Designing a minibinder for a Bacteroides peptidase S24/S26A/S26B/S26C domain-containing protein

Target sequence: MTESKVIAFSIEGDSMDNGSNESLPQGCYVFVEAYSIDNFKSSITSKPDDFWVIKTKDGYLVKQVTGYVEEDAVQCHSLNPKYQDYIIKLEDIISVYLVTARQSKIVRHFGWGSAK

Starting binder: QLNNDPDFLSIRIRNRPPENGGGYSGDVRVIYPLDGLSLEERKRVAREALAQAEEFRDLVPDLPEVRAAVEAVLAEQ

Computed backbone of the complex, before any changes:
Amino acid sequence: MTESKVIAFSIEGDSMDNGSNESLPQGCYVFVEAYSIDNFKSSITSKPDDFWVIKTKDGYLVKQVTGYVEEDAVQCHSLNPKYQDYIIKLEDIISVYLVTARQSKIVRHFGWGSAK
Amino acid sequence: QLNNDPDFLSIRIRNRPPENGGGYSGDVRVIYPLDGLSLEERKRVAREALAQAEEFRDLVPDLPEVRAAVEAVLAEQ
């Protein structure tokens, strides 16, 4: 029986692109590990530079998580300075994923079974 | 891409803009790999992907393509 399989996402947009090699430009892929909300809460202070994918009813957000707000919310940061930080209440988080790897090249990286 | 590629299913989610006028975080594509899975697991993953797309249906601009790709996987023998 398969439970949670490692999910991948591709990035569509520029909110996490600041031009650095460490940012997430349009079209890059991220590989993730699912976290429980409890593990997320205990990890925030030790992972201020990590990227998270956060699912809410409004979609999926890719952010750094820079701290708590009033114990019931987290402050989320976009690397692109055109975008303001904003706050997500913990109760609004449906699921959360730590980015564990990324692949910024697009050339044939999921071509398992196609021309090389 | 949800064409006839048997290696994965994907769903584009177009996030709702935040009401406070903060930065729009952009869209993502949720990727469901199919490569290496048994016939039964491929169909299970396809049903899961469809259920996800239907849950977020008003945020999924490629919903017709997702449905078609899932139906193709469910028709595999």

Every structure here, and every verdict on whether a replacement strengthens, weakens or maintains binding, comes from computation rather than measurement.

Q: The binder's Arg16 forms a salt bridge with target Asp58, its Arg29 forms another with target Glu12, and its Arg44 has no lasting contact. What happens with the replacements R16A, R29I and R44K?

A: The candidate ranks lower, so the starting binder remains the working design. No reliable bound arrangement emerges. Neither alanine nor isoleucine can pair with an acidic side chain, which makes the missing salt bridges a plausible cause.

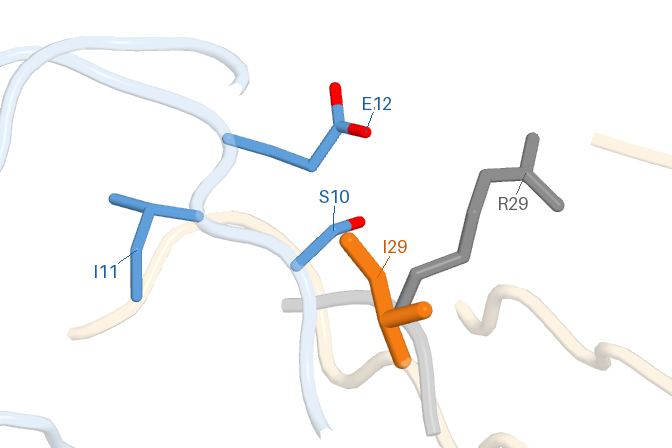
R29I laid onto the earlier pose near target Ser10 and Glu12, with the old side chain gray, the new one orange and target residues blue. Dashes in these pictures mark polar contacts in a single prediction; the discussion ignores those that don't recur across predictions.

Q: Binder Ile31 pairs its backbone with target Ala8 and rests against Ala8 and Phe9, while binder Leu37 lies in a loop without a steady partner. What about trimming both, with I31V and L37V?

A: The ranking is about level, and neither is kept. Val31 loses target Phe9 but retains the backbone hydrogen bond. New contacts elsewhere, including binder Val30 against target Val6, may compensate.

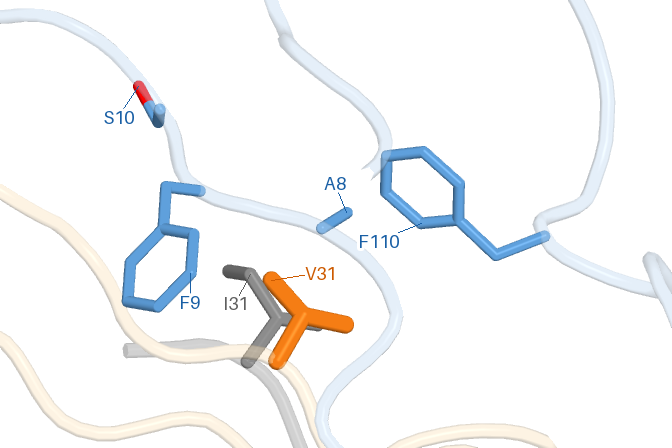
I31V beside target Ala8, Phe9 and Ser10.

Q: The backbone of binder Ser25, in a loop, hydrogen-bonds to target Ser15. On the binder's first helix, Gln52 hydrogen-bonds to target Lys55 and Tyr60. How do S25H and Q52W fare?

A: They bring a predicted loss and are dropped. His25 reaches target Leu61, Lys63 and Tyr86, while Trp52 leans on Tyr60 without either of glutamine's hydrogen bonds. The added packing may not repay the polar contacts given up.

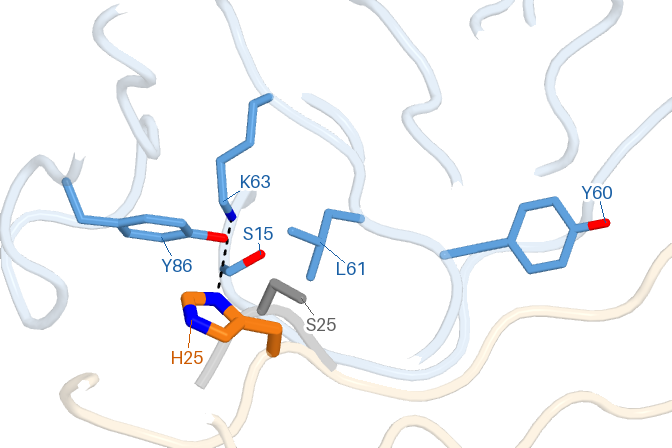
S25H among target Ser15, Leu61, Lys63 and Tyr86.

Q: Pro33, on the binder's second strand, makes no sustained contact. What if P33M comes with Q52D, at the position facing target Lys55 and Tyr60?

A: This is a predicted gain, and the candidate becomes the working design. Met33 meets target Trp112 and Gly113. Asp52 keeps a hydrogen bond to Tyr60 and forms a salt bridge with Lys55. Either the nonpolar contact or the charge pairing could be responsible.

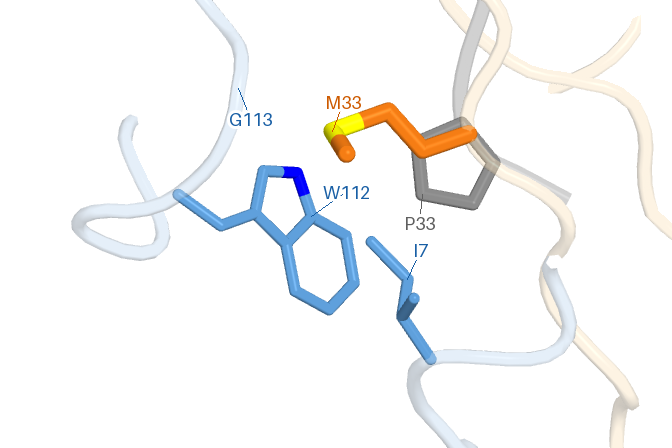
P33M with target Ile7, Trp112 and Gly113.

Q: Binder Asn15 touches target Gly59 and Leu61 and hydrogen-bonds to the backbone of Tyr60. Binder Val28 lies against that tyrosine, and binder Asp35 bonds to the backbone of target Ala115. What follows from N15Q, V28I and D35F?

A: The candidate ranks higher, and all three are carried forward. Gln15 retains only Leu61, Ile28 spans target Phe9 and Tyr60, and Phe35 lies against target Arg108. Fuller packing probably outweighs the lost hydrogen bonds, though no single replacement can be credited.

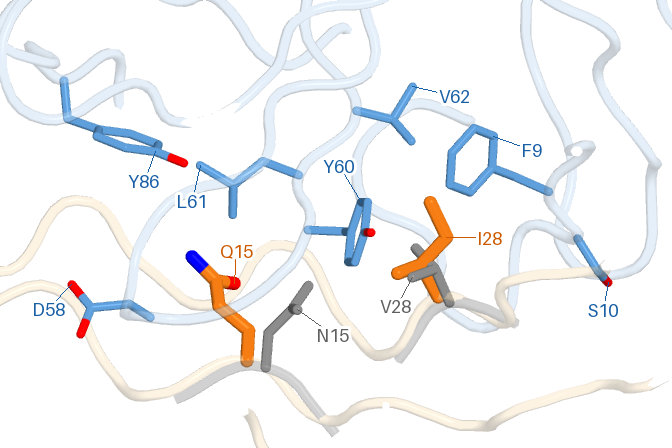
V28I and N15Q near target Phe9, Tyr60 and Leu61.

Q: Binder Ser25 still bonds to target Ser15, and Glu55 on the binder's helix pairs with target Lys55. Where do S25H and E55Q lead?

A: To a large predicted loss, with no dependable placement on the target, so both are discarded. Neutralizing Glu55 would remove a salt bridge. His25 has now appeared in two lower-ranking candidates, but never alone, so the blame is uncertain.

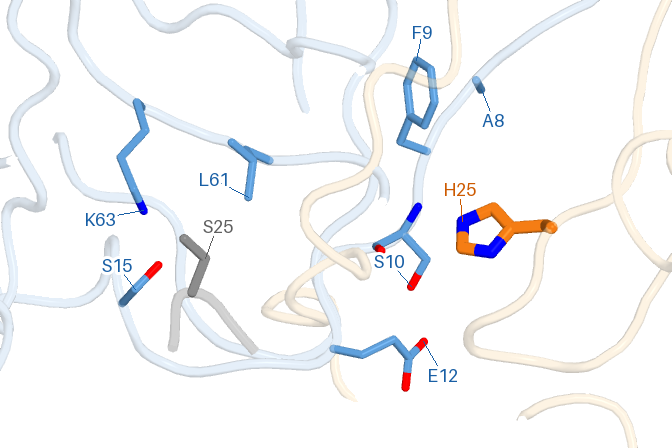
S25H laid onto the earlier pose near target Ser15, Leu61 and Lys63.

Q: Binder Met33 now pairs its backbone with target Val6 and nestles among Val6, Ile7, Ala8, Phe31 and Trp112. On the binder's helix, Glu48 touches target Met1. What do M33F and E48N do?

A: They rank lower, leaving the working design as it is. Phe33 keeps those neighbors except Trp112, and Asn48 only grazes target Ser4. A rigid ring may fit less well than flexible methionine, or the shorter, neutral Asn48 may be the cost.

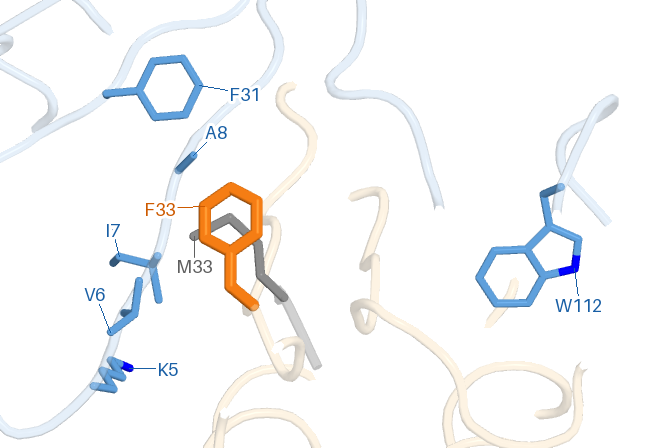
M33F among target Val6, Phe31 and Trp112.

Q: Suppose M33F, at that same strand position, comes instead with Q15D, where the binder's loop glutamine touches target Leu61. What then?

A: The predicted loss is large, and the pair is set aside. There is no trustworthy complex to inspect. Since both Phe33 candidates fall and this one falls further, a negative charge beside nonpolar Leu61 may add a penalty.

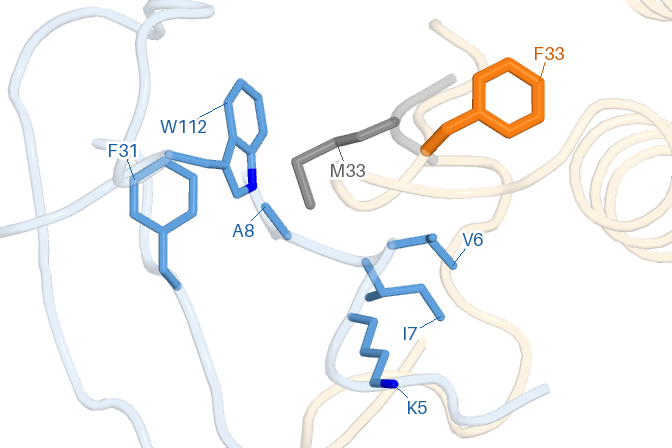
M33F laid onto the earlier pose by target Val6, Phe31 and Trp112.

Q: M33Y replaces the same methionine beside target Val6 and Phe31, and D52N removes the charge that pairs with target Lys55. How does this candidate compare?

A: It ranks about the same and is not adopted. Tyr33 keeps Val6 and Phe31, reaches target Ile106, Val107 and Arg108, and hydrogen-bonds to the Val107 backbone. Asn52 hydrogen-bonds to target Lys55 and Tyr60. These polar contacts may offset the missing salt bridge.

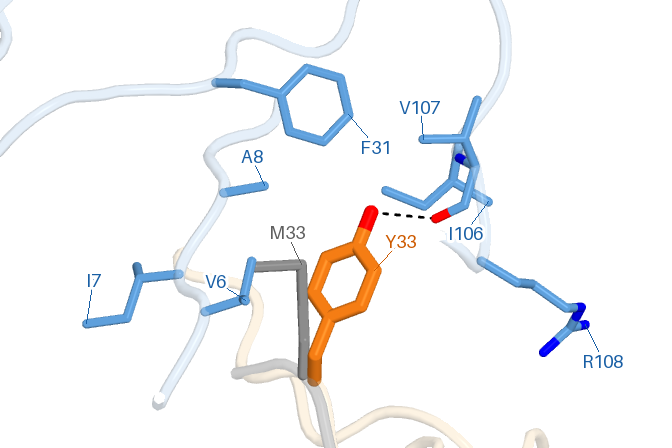
M33Y with target Phe31, Ile106, Val107 and Arg108.

Q: Gly23, in a binder loop, only brushes target Tyr83, and Val45, on the binder's first helix, has no regular partner. What comes of G23K and V45F?

A: A predicted gain, and both enter the working design. Lys23 finds no stable contact, whereas Phe45 settles against target Val6. The larger nonpolar side chain may help the helix reach the target, although an indirect effect of Lys23 cannot be excluded.

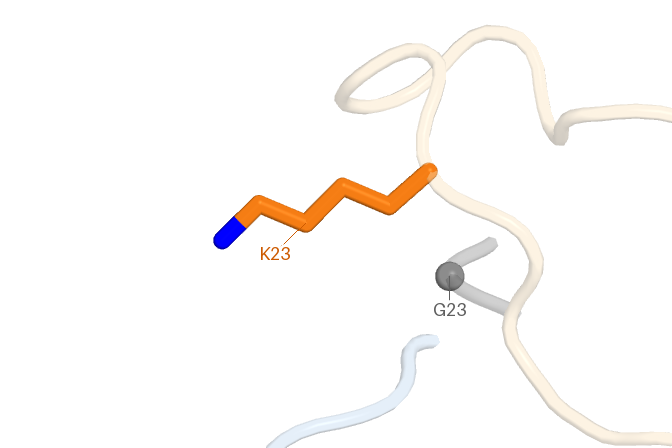
G23K, with the earlier binder laid onto the candidate's pose and no target residue close enough to draw.

Q: Neither Pro17, in a binder loop, nor Pro64, on its second helix, stays in touch with the target. What is the effect of P17D and P64E?

A: Essentially no predicted change, so the prolines stay. Neither acidic side chain engages the target, which probably explains the tolerance, though contacts shift elsewhere.

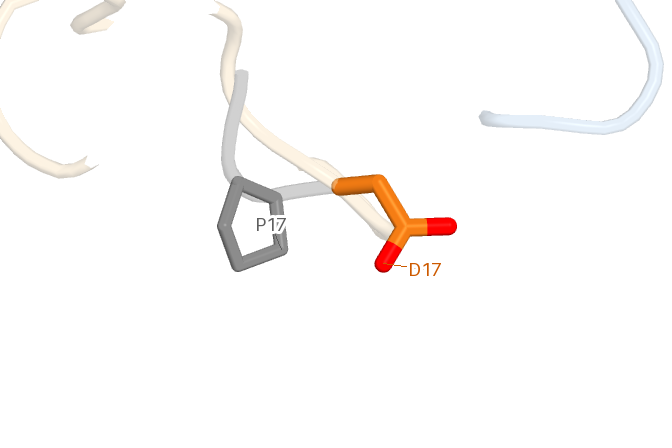
P17D, with no target residue near enough to show.

Q: Ile13, on the binder's first strand, rests on target Tyr60, and binder Phe45 on target Val6. How does a candidate with I13L, P17D and F45V rank?

A: Roughly level, and the working design stands. Leu13 still meets Tyr60, Val45 still meets Val6, and binder Leu37 joins it there. Similar nonpolar side chains seem able to cover the same surfaces.

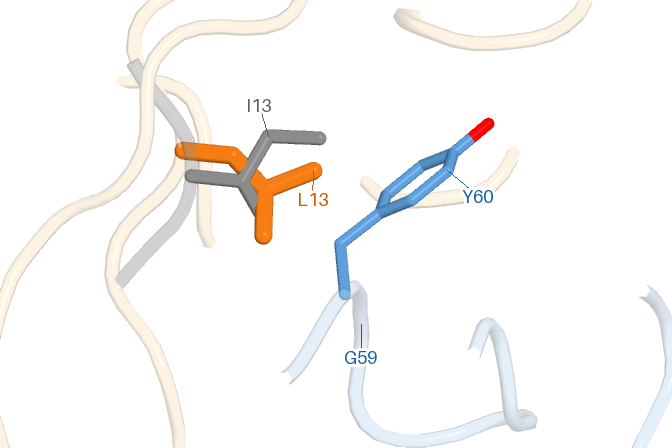
I13L beside target Gly59 and Tyr60.

Q: And what of just P17D and F45V, replacing the binder's free loop proline and its phenylalanine against target Val6?

A: This candidate ranks far lower and is dropped. Asp17 has no partner, Val45 merely skims target Lys5, and binder Val30 loses target Ile7. Weaker helix packing may contribute, yet valine is tolerated when Leu13 is present. The contacts do not explain why Leu13 makes that difference.

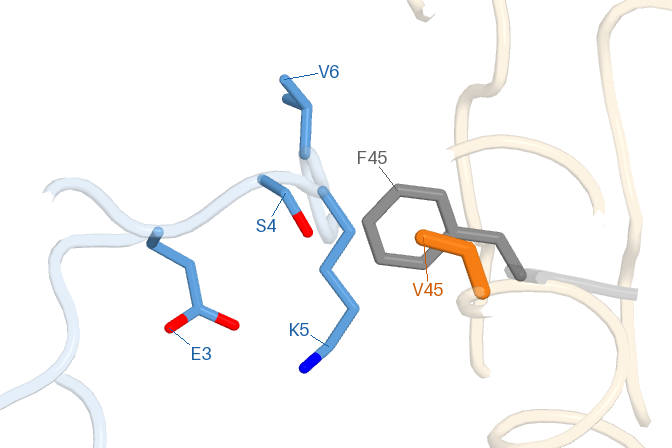
F45V near target Lys5 and Val6.

Q: On the binder's second strand, Val30 fits among target Ile7, Phe9 and Tyr60. What happens when V30F is combined with F45L, at the helix position against target Val6?

A: A large predicted loss follows, and neither is retained. The binder cannot be placed with any certainty. Phenylalanine may crowd a space suited to valine, though Leu45 could also contribute.

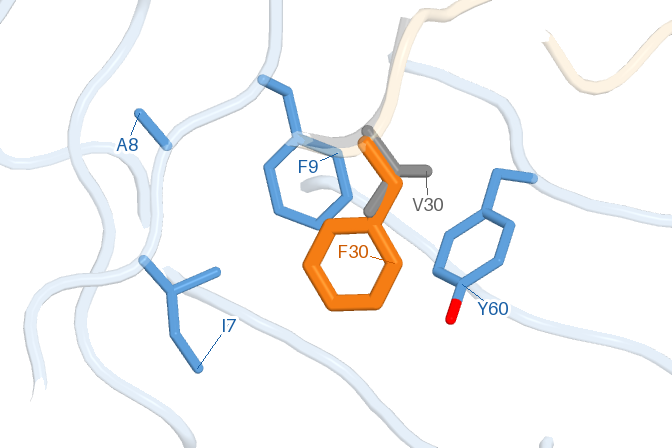
V30F among target Ile7, Phe9 and Tyr60.

Q: Binder Arg29 forms a salt bridge with target Glu12, and binder Asp52 engages target Lys55 and Tyr60. What do R29Q and D52I bring?

A: A predicted loss, so the charged residues remain. Gln29 keeps its backbone pairing with target Ser10 but lets go of Glu12, and Ile52 hardly reaches Tyr60. Losing both salt bridges and the tyrosine hydrogen bond is the likely cost.

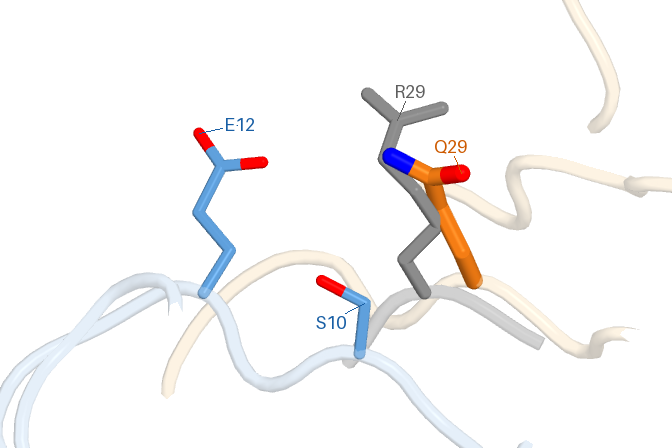
R29Q beside target Ser10 and Glu12.

Q: Binder Met33 now touches target Val6, Ala8, Phe31 and Ile106, while binder Val30 sits against target Ile7, Phe9 and Tyr60. How do V30F and M33L fare?

A: They rank far lower and are not kept. Phe30 loses Tyr60, and Leu33 trades Ala8 and Ile106 for target Trp112. Binder Asp27 also loses its backbone bond to target Gly13, suggesting a disturbed strand. Both Phe30 candidates fall steeply, which points to excess bulk without isolating it.

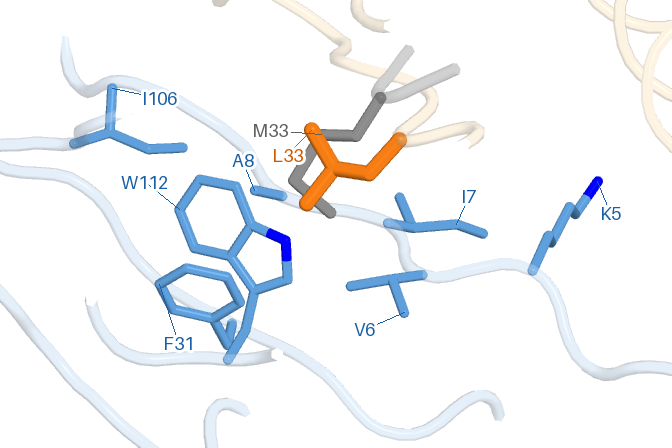
M33L among target Val6, Phe31, Ile106 and Trp112.

The best design overall is the working design carrying N15Q, G23K, V28I, P33M, D35F, V45F and Q52D. It ranks far higher than the start, and its interface is predicted with confidence.

Final binder: QLNNDPDFLSIRIRQRPPENGGKYSGDIRVIYMLFGLSLEERKRFAREALADAEEFRDLVPDLPEVRAAVEAVLAEQ

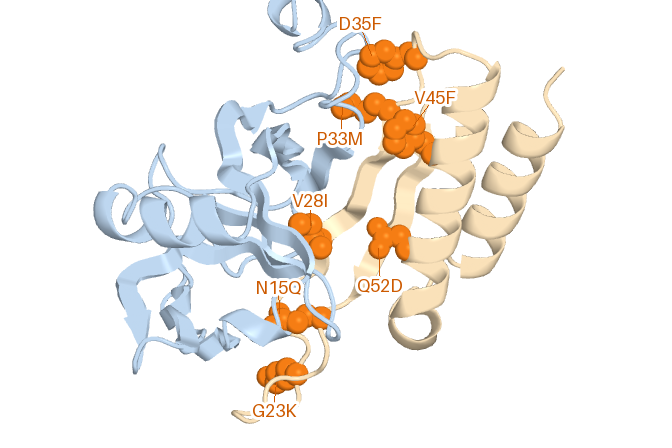
The final complex, with the target pale blue, the binder pale orange and side chains that differ from the start as orange spheres.

The predictions favor a binder strand whose positions 27, 29, 31 and 33 pair with the target backbone from Val6 to Gly13. Along it, they favor moderately sized, branched nonpolar side chains at 28 and 30 against target Phe9 and Tyr60, and arginine at 29 opposite target Glu12. Methionine suits binder position 33, with tyrosine tolerated in one combination.

On the binder's helix, they favor a hydrogen-bonding residue at 52, such as aspartate, joining Glu55 around target Lys55, and a nonpolar residue at 45 that reaches target Val6. In the binder's loops, the favored design sets Gln15 against target Leu61, Arg16 against target Asp58, and Phe35 against target Arg108 and Trp112.

The binder changes to avoid, each seen only alongside other replacements, are phenylalanine at 30 or 33, histidine at 25, aspartate at 15, nonpolar residues at 52, and loss of the charges at 16, 29 or 55.